# Nanobody design against a RelE/ParE family toxin

The target was a bacterial type II toxin-antitoxin system RelE/ParE family toxin.

Target sequence: MHFKDSKAQLFWLSLGSKQGLYPGIARILMRKLRMLDAARQLYDLREPPGNKFKALHGDRRGQFSIRVNAQYRICFNWSEEGARNIEVLDYHH

Starting nanobody (VHH), numbered sequentially rather than by an antibody scheme: EVQLVESGGGVVQPGGSLRLSCVASRIFSSNRIIAWYRQTPGNQRDWLATIATSGNAAYADSVKGRFTVSRDNAKNTVYLQMNSLRPEDTALYYCRDVNPDYWGQGTLVTVSS

Predicted starting complex, target first:
């Protein structure tokens, strides 16, 4: 996986052990990142339905997202090598 | 299925160095990451270092500057170079292939005077 978000990269490479980077969501975020890493095709990410998989519009056209919780989503591009330009975004507002 | 075999453990004096190897039975994919952990009796396994196929690496604060992780994709091997070893580094050392989640059986490192 390729990260645009350096904080997310550090959290991923620490395998979620740096929980202070994402207080309160570290376990869930790590699980979603593992799903993203394991996906063989883009549309594998439609399952489970709780991912709320969607294509993005506007400034993020060509990107996709999956839900972490009510506040956070993971945004990414998809390539032959899997997910790229991964960011963990606070989607509160 | 991937089988992981650690090697290179042994007895070393404080201040010494060891290089651990983790050999995989299959070629590491571009999406695979390999991590090193250690475990002392009665405790959970502690994360030490991770290396991605790209060569990007991260380290636990306790080993940063002393340990270096590297990989040789042609040999399906990941290395942990351990320098300036201390008695508290005495542990069973594991490599882990994170996705799918496989563990090696471990190699023992003993640092004692």
């Amino acid at each position: 996986m390729h990260f645009k978000d350096s904080k997310a990269q550090l959290f991923w490479l620490s395998l979620g052990s740096k929980q202070g980077l994402y207080p309160g969501i570290a376990r869930i975020l790590m699980r979603k990142l593992r799903m993203l890493d394991a996906a063989r095709q883009l549309y594998d990410l439609r399952e489970p339905p709780g991912n709320k998989f969607k294509a993005l519009h506007g400034d993020r056209r060509g990107q996709f997202s999956i839900r972490v919780n009510a506040q956070y989503r993971i945004c990414f591009n998809w390539s032959e090598e899997g997910a790229r330009n991964i960011e963990v975004l606070d989607y509160h507002h | 299925e991937v089988q992981l075999v650690e090697s290179g453990g042994g007895v070393v004096q404080p201040g010494g160095s060891l290089r651990l190897s983790c050999v995989a039975s299959r070629i590491f994919s571009s999406n695979r990451i390999i991590a090193w952990y250690r475990q002392t009796p009665g405790n959970q396994r502690d994360w030490l270092a991770t290396i991605a196929t790209s060569g990007n690496a991260a380290y636990a604060d306790s080993v940063k500057g002393r340990f270096t992780v590297s990989r040789d994709n042609a040999k399906n091997t990941v290395y942990l170079q351990m320098n300036s070893l201390r008695p508290e580094d005495t542990a069973l050392y594991y490599c882990r292939d994170v996705n799918p989640d496989y563990w090696g059986q471990g190699t023992l490192v003993t640092v004692s005077s």

Nothing here was measured; every structure and every effect on binding is a prediction.

## CDR3 and CDR2 at the rim

Step 1 made N99Y in the binder's CDR3, which rendered it neither stronger nor weaker in predicted binding. N99 had formed a hydrogen bond with target D37, whereas the tyrosine only grazed target R34. Giving up that bond carried no evident cost in this setting, and the starting design remained the template.

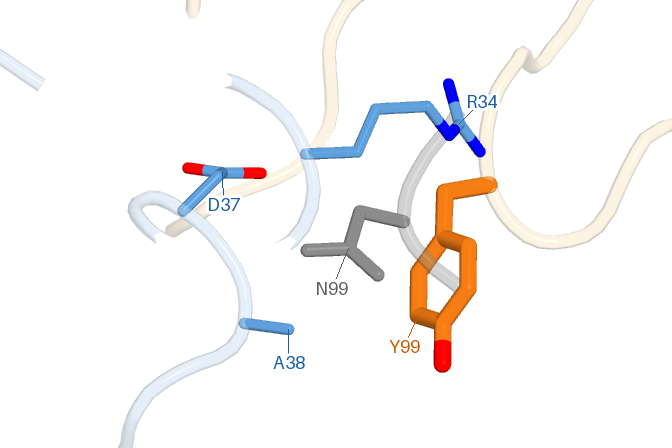
N99Y beside target R34, D37 and A38, with the old side chain in gray, the new one in orange and target residues in blue. Only one of the repeated predictions is pictured each time, with dashes for its possible hydrogen bonds; the discussion ignores those that don't recur across predictions.

Step 2, A57Q in CDR2, seemed to help modelled binding. Both alanine and glutamine made only glancing contact with target L13, so the contacts did not explain the gain. Q57 was carried forward in the new template.

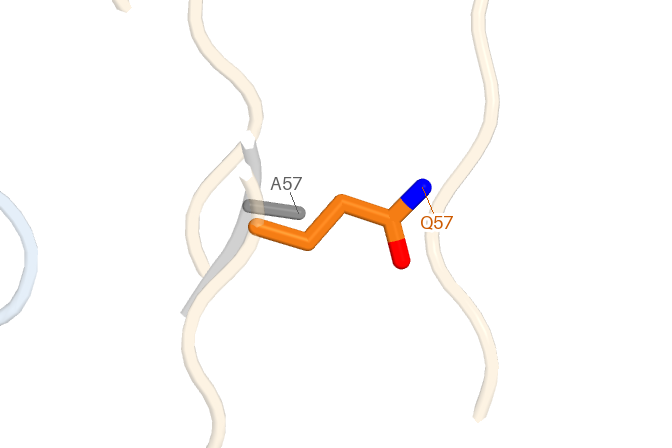
A57Q, with no target residue near enough to be drawn.

## The hydrophobic patch at target W12, L13 and L15

Step 3 combined I33P and A35R in CDR1 with N56Q in CDR2, and the binder was predicted to bind far worse. In the template, I33 had rested against target W12, A35 had just reached target L15, and N56 had skimmed target Q9 and L13. The variant could not be placed reliably on the target. Proline may have distorted the backbone, or a long, charged arginine may have fitted poorly beside a leucine, but no single mutation could be blamed.

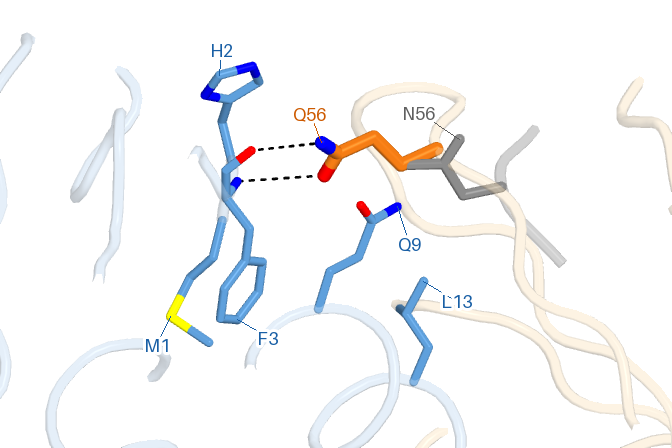
N56Q with target M1, H2, F3, Q9 and L13.

Step 4 introduced I33M, Y59F and V98F, one in each CDR, and rendered the binder stronger in predicted affinity. M33 kept the isoleucine's contact with target W12 and also lay against target L13 and L15. Where V98 had packed only against target L15, F98 spanned target W12, L15, M30 and R34. Y59 had brushed target K18, while F59 made no lasting contact. Elsewhere, binder N56 settled against target L13.

The larger nonpolar side chains at 33 and 98 plausibly covered more of the target's hydrophobic surface, although this step did not separate their contributions. All three mutations entered the template.

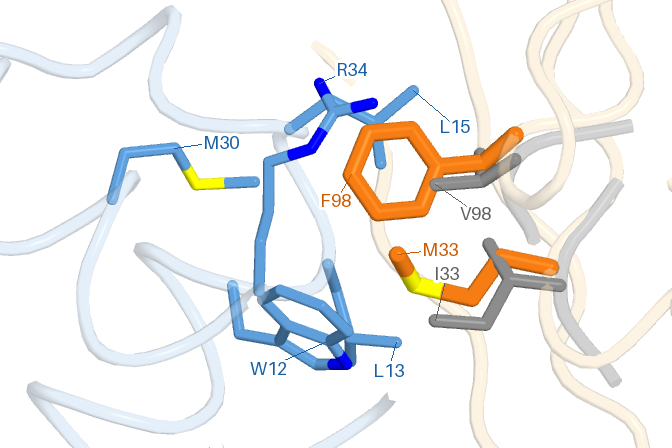
V98F and I33M with target W12, L13, L15, M30 and R34.

## CDR3 around target R34 and D37

Step 5, N99R with D101W in CDR3, appeared to hurt computed binding severely. N99 had hydrogen-bonded to target D37 and D101 had lightly touched target R34, but neither replacement held a contact. Arginine might have been expected to pair with the aspartate, yet no such pair formed. Binder A35 gained packing against target L15, and binder R96 no longer sat close to the like charge of target R34, but these shifts evidently did not compensate. The template was unchanged.

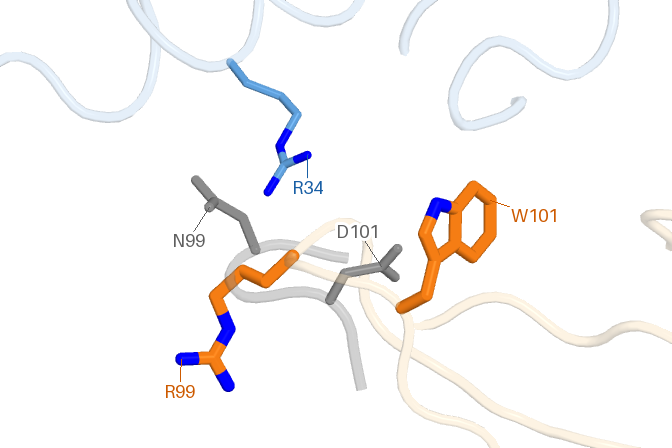
N99R and D101W near target R34, with the old binder laid onto the new pose.

Step 6 paired A52S in CDR2 with N99Y, which made the binder bind worse in the prediction. S52 lost the alanine's faint contact with target L13. Y99 hydrogen-bonded to target D37, as N99 already had, while binder R32 lost the salt bridge it had made with that aspartate in the template. The pair thus appeared to give up a charged interaction without adding anything, and it was not kept.

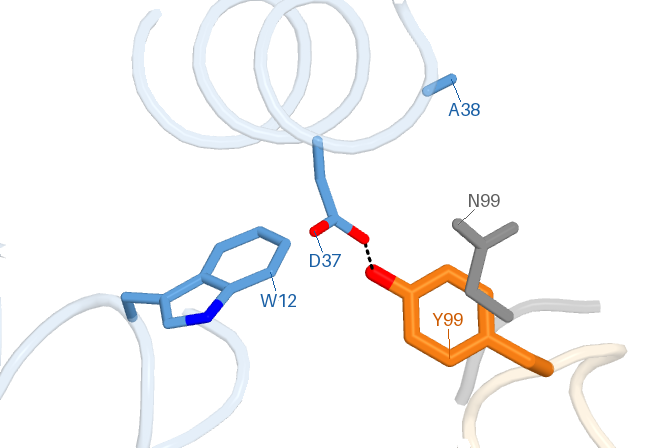
N99Y with target W12, D37 and A38.

Step 7 made R32Y in CDR1 together with F98E, rendering predicted binding weaker. R32 had both packed against target D37 and formed a salt bridge with it, whereas Y32 had no stable contact. E98 formed a salt bridge with target R34 and still met target L15, but it lacked the ring's packing against target W12 and M30. Binder M33 also lost target L13, and framework Y37 of the binder lost target L15. The new charge pair was apparently a poor exchange for all this, and the template stayed as it was.

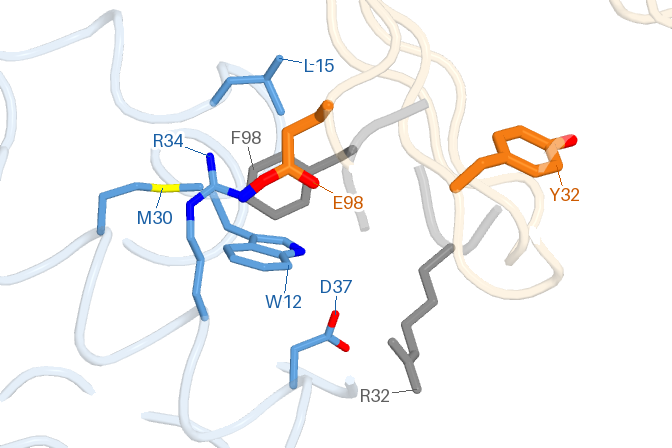
F98E and R32Y with target W12, L15, M30, R34 and D37.

Step 8, R96K with F98M in CDR3, seemed to harm modelled binding. R96 had lain against target L15, close to the positive charge of target R34, while K96 made no consistent contact. M98 retained target W12, L15 and R34 but missed M30. Both mutations preserved the general chemistry of their positions, yet each shed some packing, which may explain the decline. Neither was carried forward.

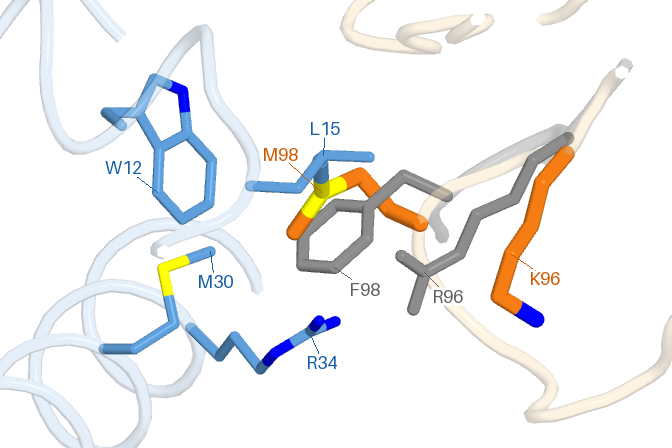
F98M and R96K with target W12, L15, M30 and R34.

Step 9 brought R96Y and P100R into CDR3, and the binder was computed to bind better. Y96 preserved the packing against target L15 without placing a positive charge next to target R34. Position 100 had no persistent target contact as either proline or arginine, and the binder's framework D61 gained a salt bridge with target K18. Relief of repulsion with the packing intact was a reasonable explanation, though R96Y was not tested alone. Both mutations joined the template.

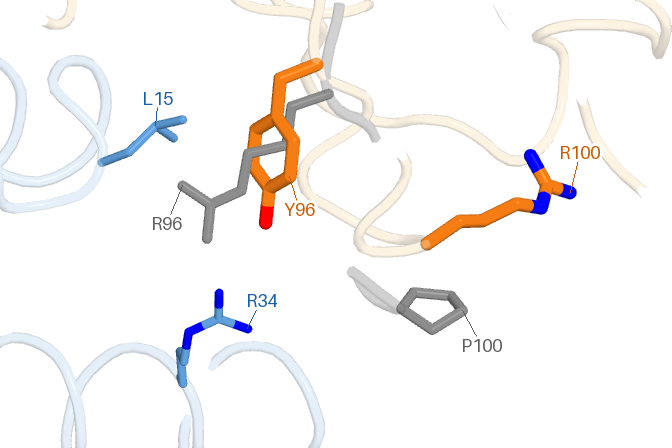
R96Y and P100R with target L15 and R34.

## CDR2 and CDR3 against target L13 and L15

Step 10 combined N56Q with Y96N and left the binder far weaker in predicted affinity. Q56 packed against target L13 just as N56 had, but N96 no longer reached target L15. The visible loss was therefore at 96, where a short polar side chain probably could not replace an aromatic ring against leucine. A cost from N56Q could not be excluded, and both mutations were dropped.

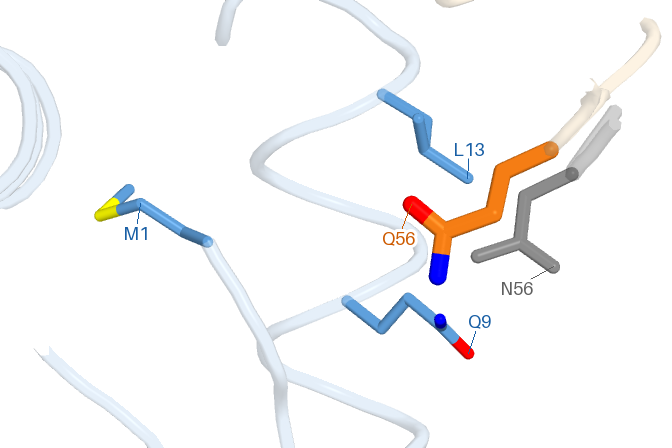
N56Q with target M1, Q9 and L13.

Step 11, T50L with N56T in CDR2, appeared to damage modelled binding badly. T50 had packed against target L13 and hydrogen-bonded to its backbone, and N56 had leaned on the same residue. No dependable binding arrangement emerged for the variant. Leucine is bulkier than threonine and has no hydroxyl to make that bond, which offered a likely cause, although N56T came with it. The template was retained.

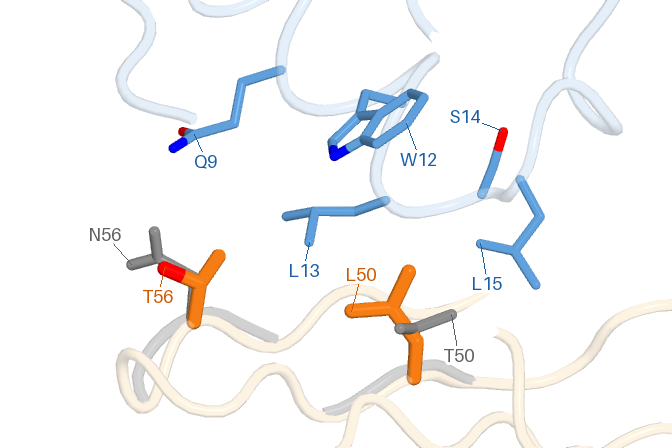
N56T and T50L with target Q9, W12, L13, S14 and L15, the variant laid onto the earlier design's pose.

Step 12 made T50F alone, and the binder was predicted to bind far worse. Again the complex could not be modelled with confidence, and this time position 50 was the only change. Both larger nonpolar replacements had now fared badly, suggesting that the site needed a small side chain, a hydrogen bond to the backbone of target L13, or both. T50 stayed in the template.

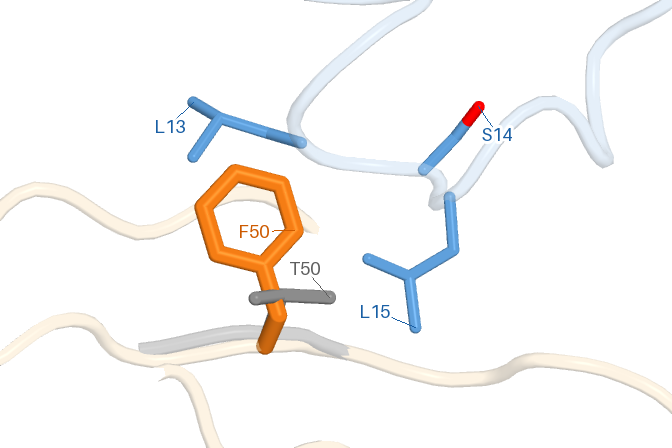
T50F with target L13, S14 and L15, the variant laid onto the earlier design's pose.

## Binder positions 98 and 99 and their surroundings

Step 13 introduced F98L and N99L, which rendered computed binding weaker. Like methionine before it, L98 touched target W12, L15 and R34 but fell short of M30. N99 had only grazed target D37 in this template, and L99 made no steady contact. Hydrophobic character alone seemed insufficient at 98, and leucine at 99 had no polar group to offer the aspartate. The pair was not kept.

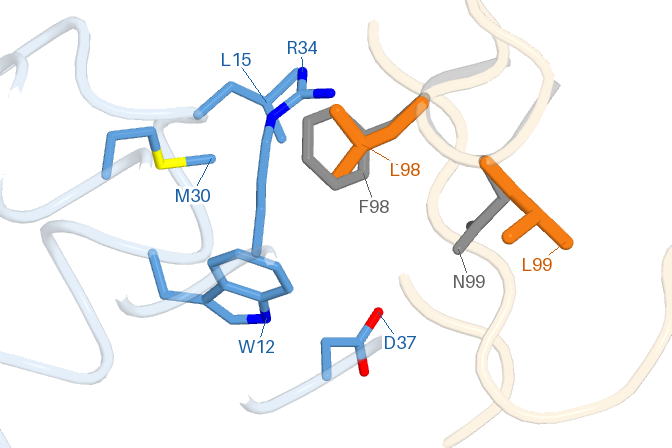
F98L and N99L with target W12, L15, M30, R34 and D37.

Step 14 applied A52S and N99Y to the current template, and the pair seemed to help predicted binding. S52 brushed target L13 much as alanine had, while Y99 turned a marginal contact with target D37 into a hydrogen bond. Both were carried forward.

The same pair had been unfavorable in step 6, before R96Y and P100R were present. There, tyrosine had merely replaced an existing hydrogen bond and a salt bridge had been lost, whereas here it supplied a bond that the template lacked. That difference may explain why the value of the pair depended on its background.

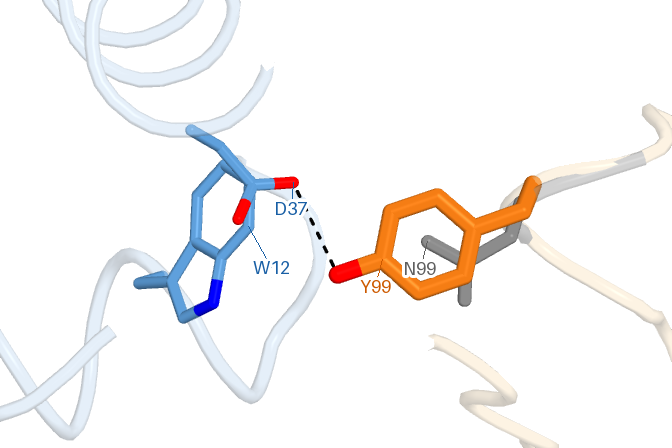
N99Y with target W12 and D37.

Step 15 paired F98V with Y99S, making the binder bind worse in the model. V98 packed against target W12 and L15 and made a backbone hydrogen bond to target R34, but the ring's packing against target M30 and R34 was gone. S99 kept a hydrogen bond to target D37, and binder Y96 gained one to target R34. The added polar contacts apparently could not make up for the smaller side chains, and the template stood.

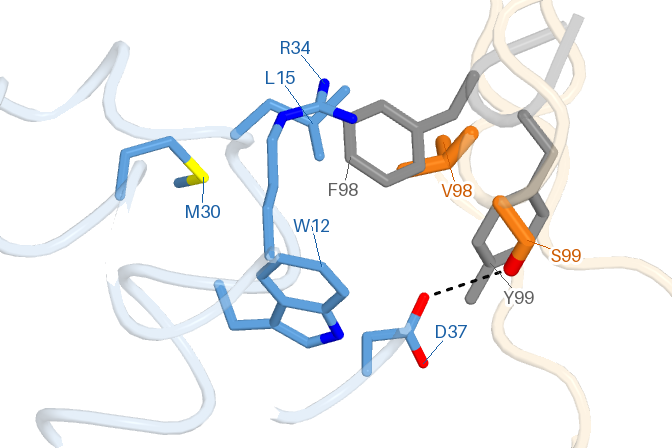
F98V and Y99S with target W12, L15, M30, R34 and D37.

Step 16 made F98Q alone and lowered the expected affinity. Glutamine kept only the contact with target L15, giving up target W12, M30 and R34, and binder Y99 lost its hydrogen bond to target D37. This single mutation isolated the value of F98, and it suggested that the ring both covered the patch and helped position its neighbor. F98 was retained.

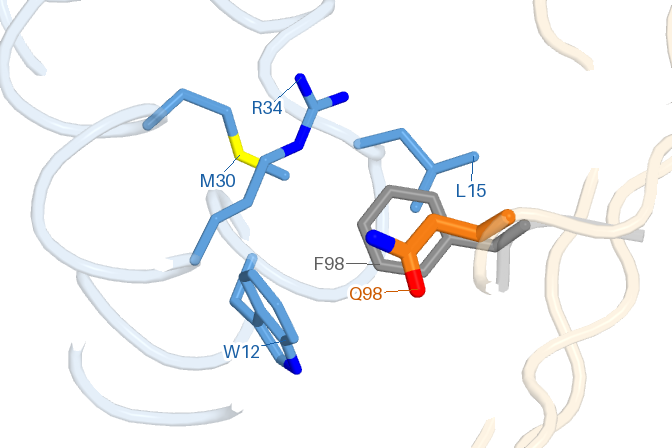
F98Q with target W12, L15, M30 and R34.

Step 17, combining Q57E, Y96R and F98L, seemed to hurt computed binding greatly. In the template, Q57 had lightly touched target L13, Y96 had rested on target L15, and F98 had covered target W12, L15, M30 and R34. The variant gave no trustworthy placement from which to read new contacts. Restoring a positive charge near target R34 while removing the ring at 98 was a plausible cause, but the part played by each mutation was unresolved. None was kept.

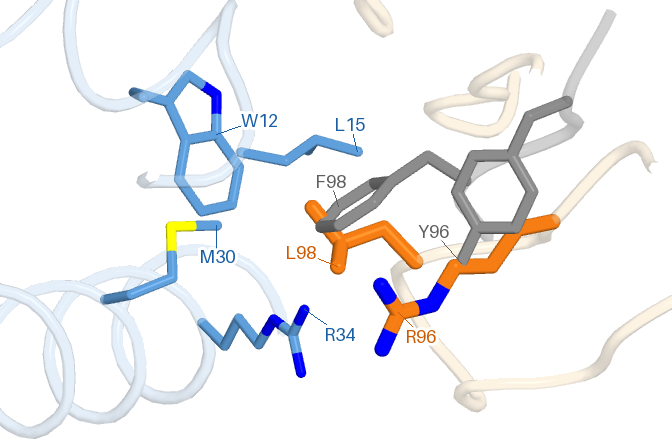
F98L and Y96R with target W12, L15, M30 and R34.

## The whole interface

The best design was the template from step 14, which carried I33M, A52S, A57Q, Y59F, R96Y, V98F, N99Y and P100R. It was predicted to bind far better than the starting nanobody, and its interface was modelled with confidence.

Final sequence: EVQLVESGGGVVQPGGSLRLSCVASRIFSSNRMIAWYRQTPGNQRDWLATISTSGNQAFADSVKGRFTVSRDNAKNTVYLQMNSLRPEDTALYYCYDFYRDYWGQGTLVTVSS

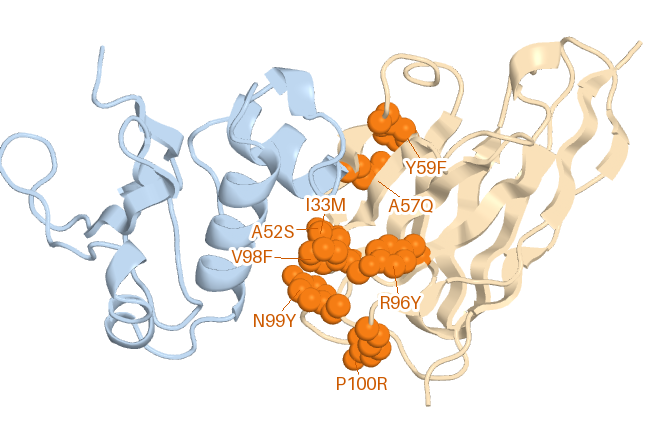
The whole final complex, with the target in pale blue, the binder in pale orange and the side chains that differ from the start as orange spheres.

The predictions favored a binder that covered target W12, L13, L15 and M30 with nonpolar side chains. Phenylalanine suited binder position 98, where no other residue tried was seen to reach target M30. Around it, binder M33 lay against target W12, binder Y37 and Y96 against target L15, binder A58 against target L13, and binder W47 against target L13, S14 and K18. At 96, an uncharged aromatic side chain appeared to suit both the target leucine and the nearby target R34.

Polar contacts completed the favored interface: a small threonine at binder position 50 bonded to the backbone of target L13, binder D61 paired with target K18, and binder Y99 bonded to target D37. That tyrosine was part of a gain only alongside A52S, once Y96 and R100 were in place. Glutamine was favored at binder position 57 for reasons the contacts did not reveal.

The predictions argued against bulky nonpolar residues at binder position 50 and against polar, charged or aliphatic replacements for F98. Variants with a positive or short polar residue at 96, with P33 and R35, or with R99 and W101 also fared poorly, although those mutations were seen only in combination.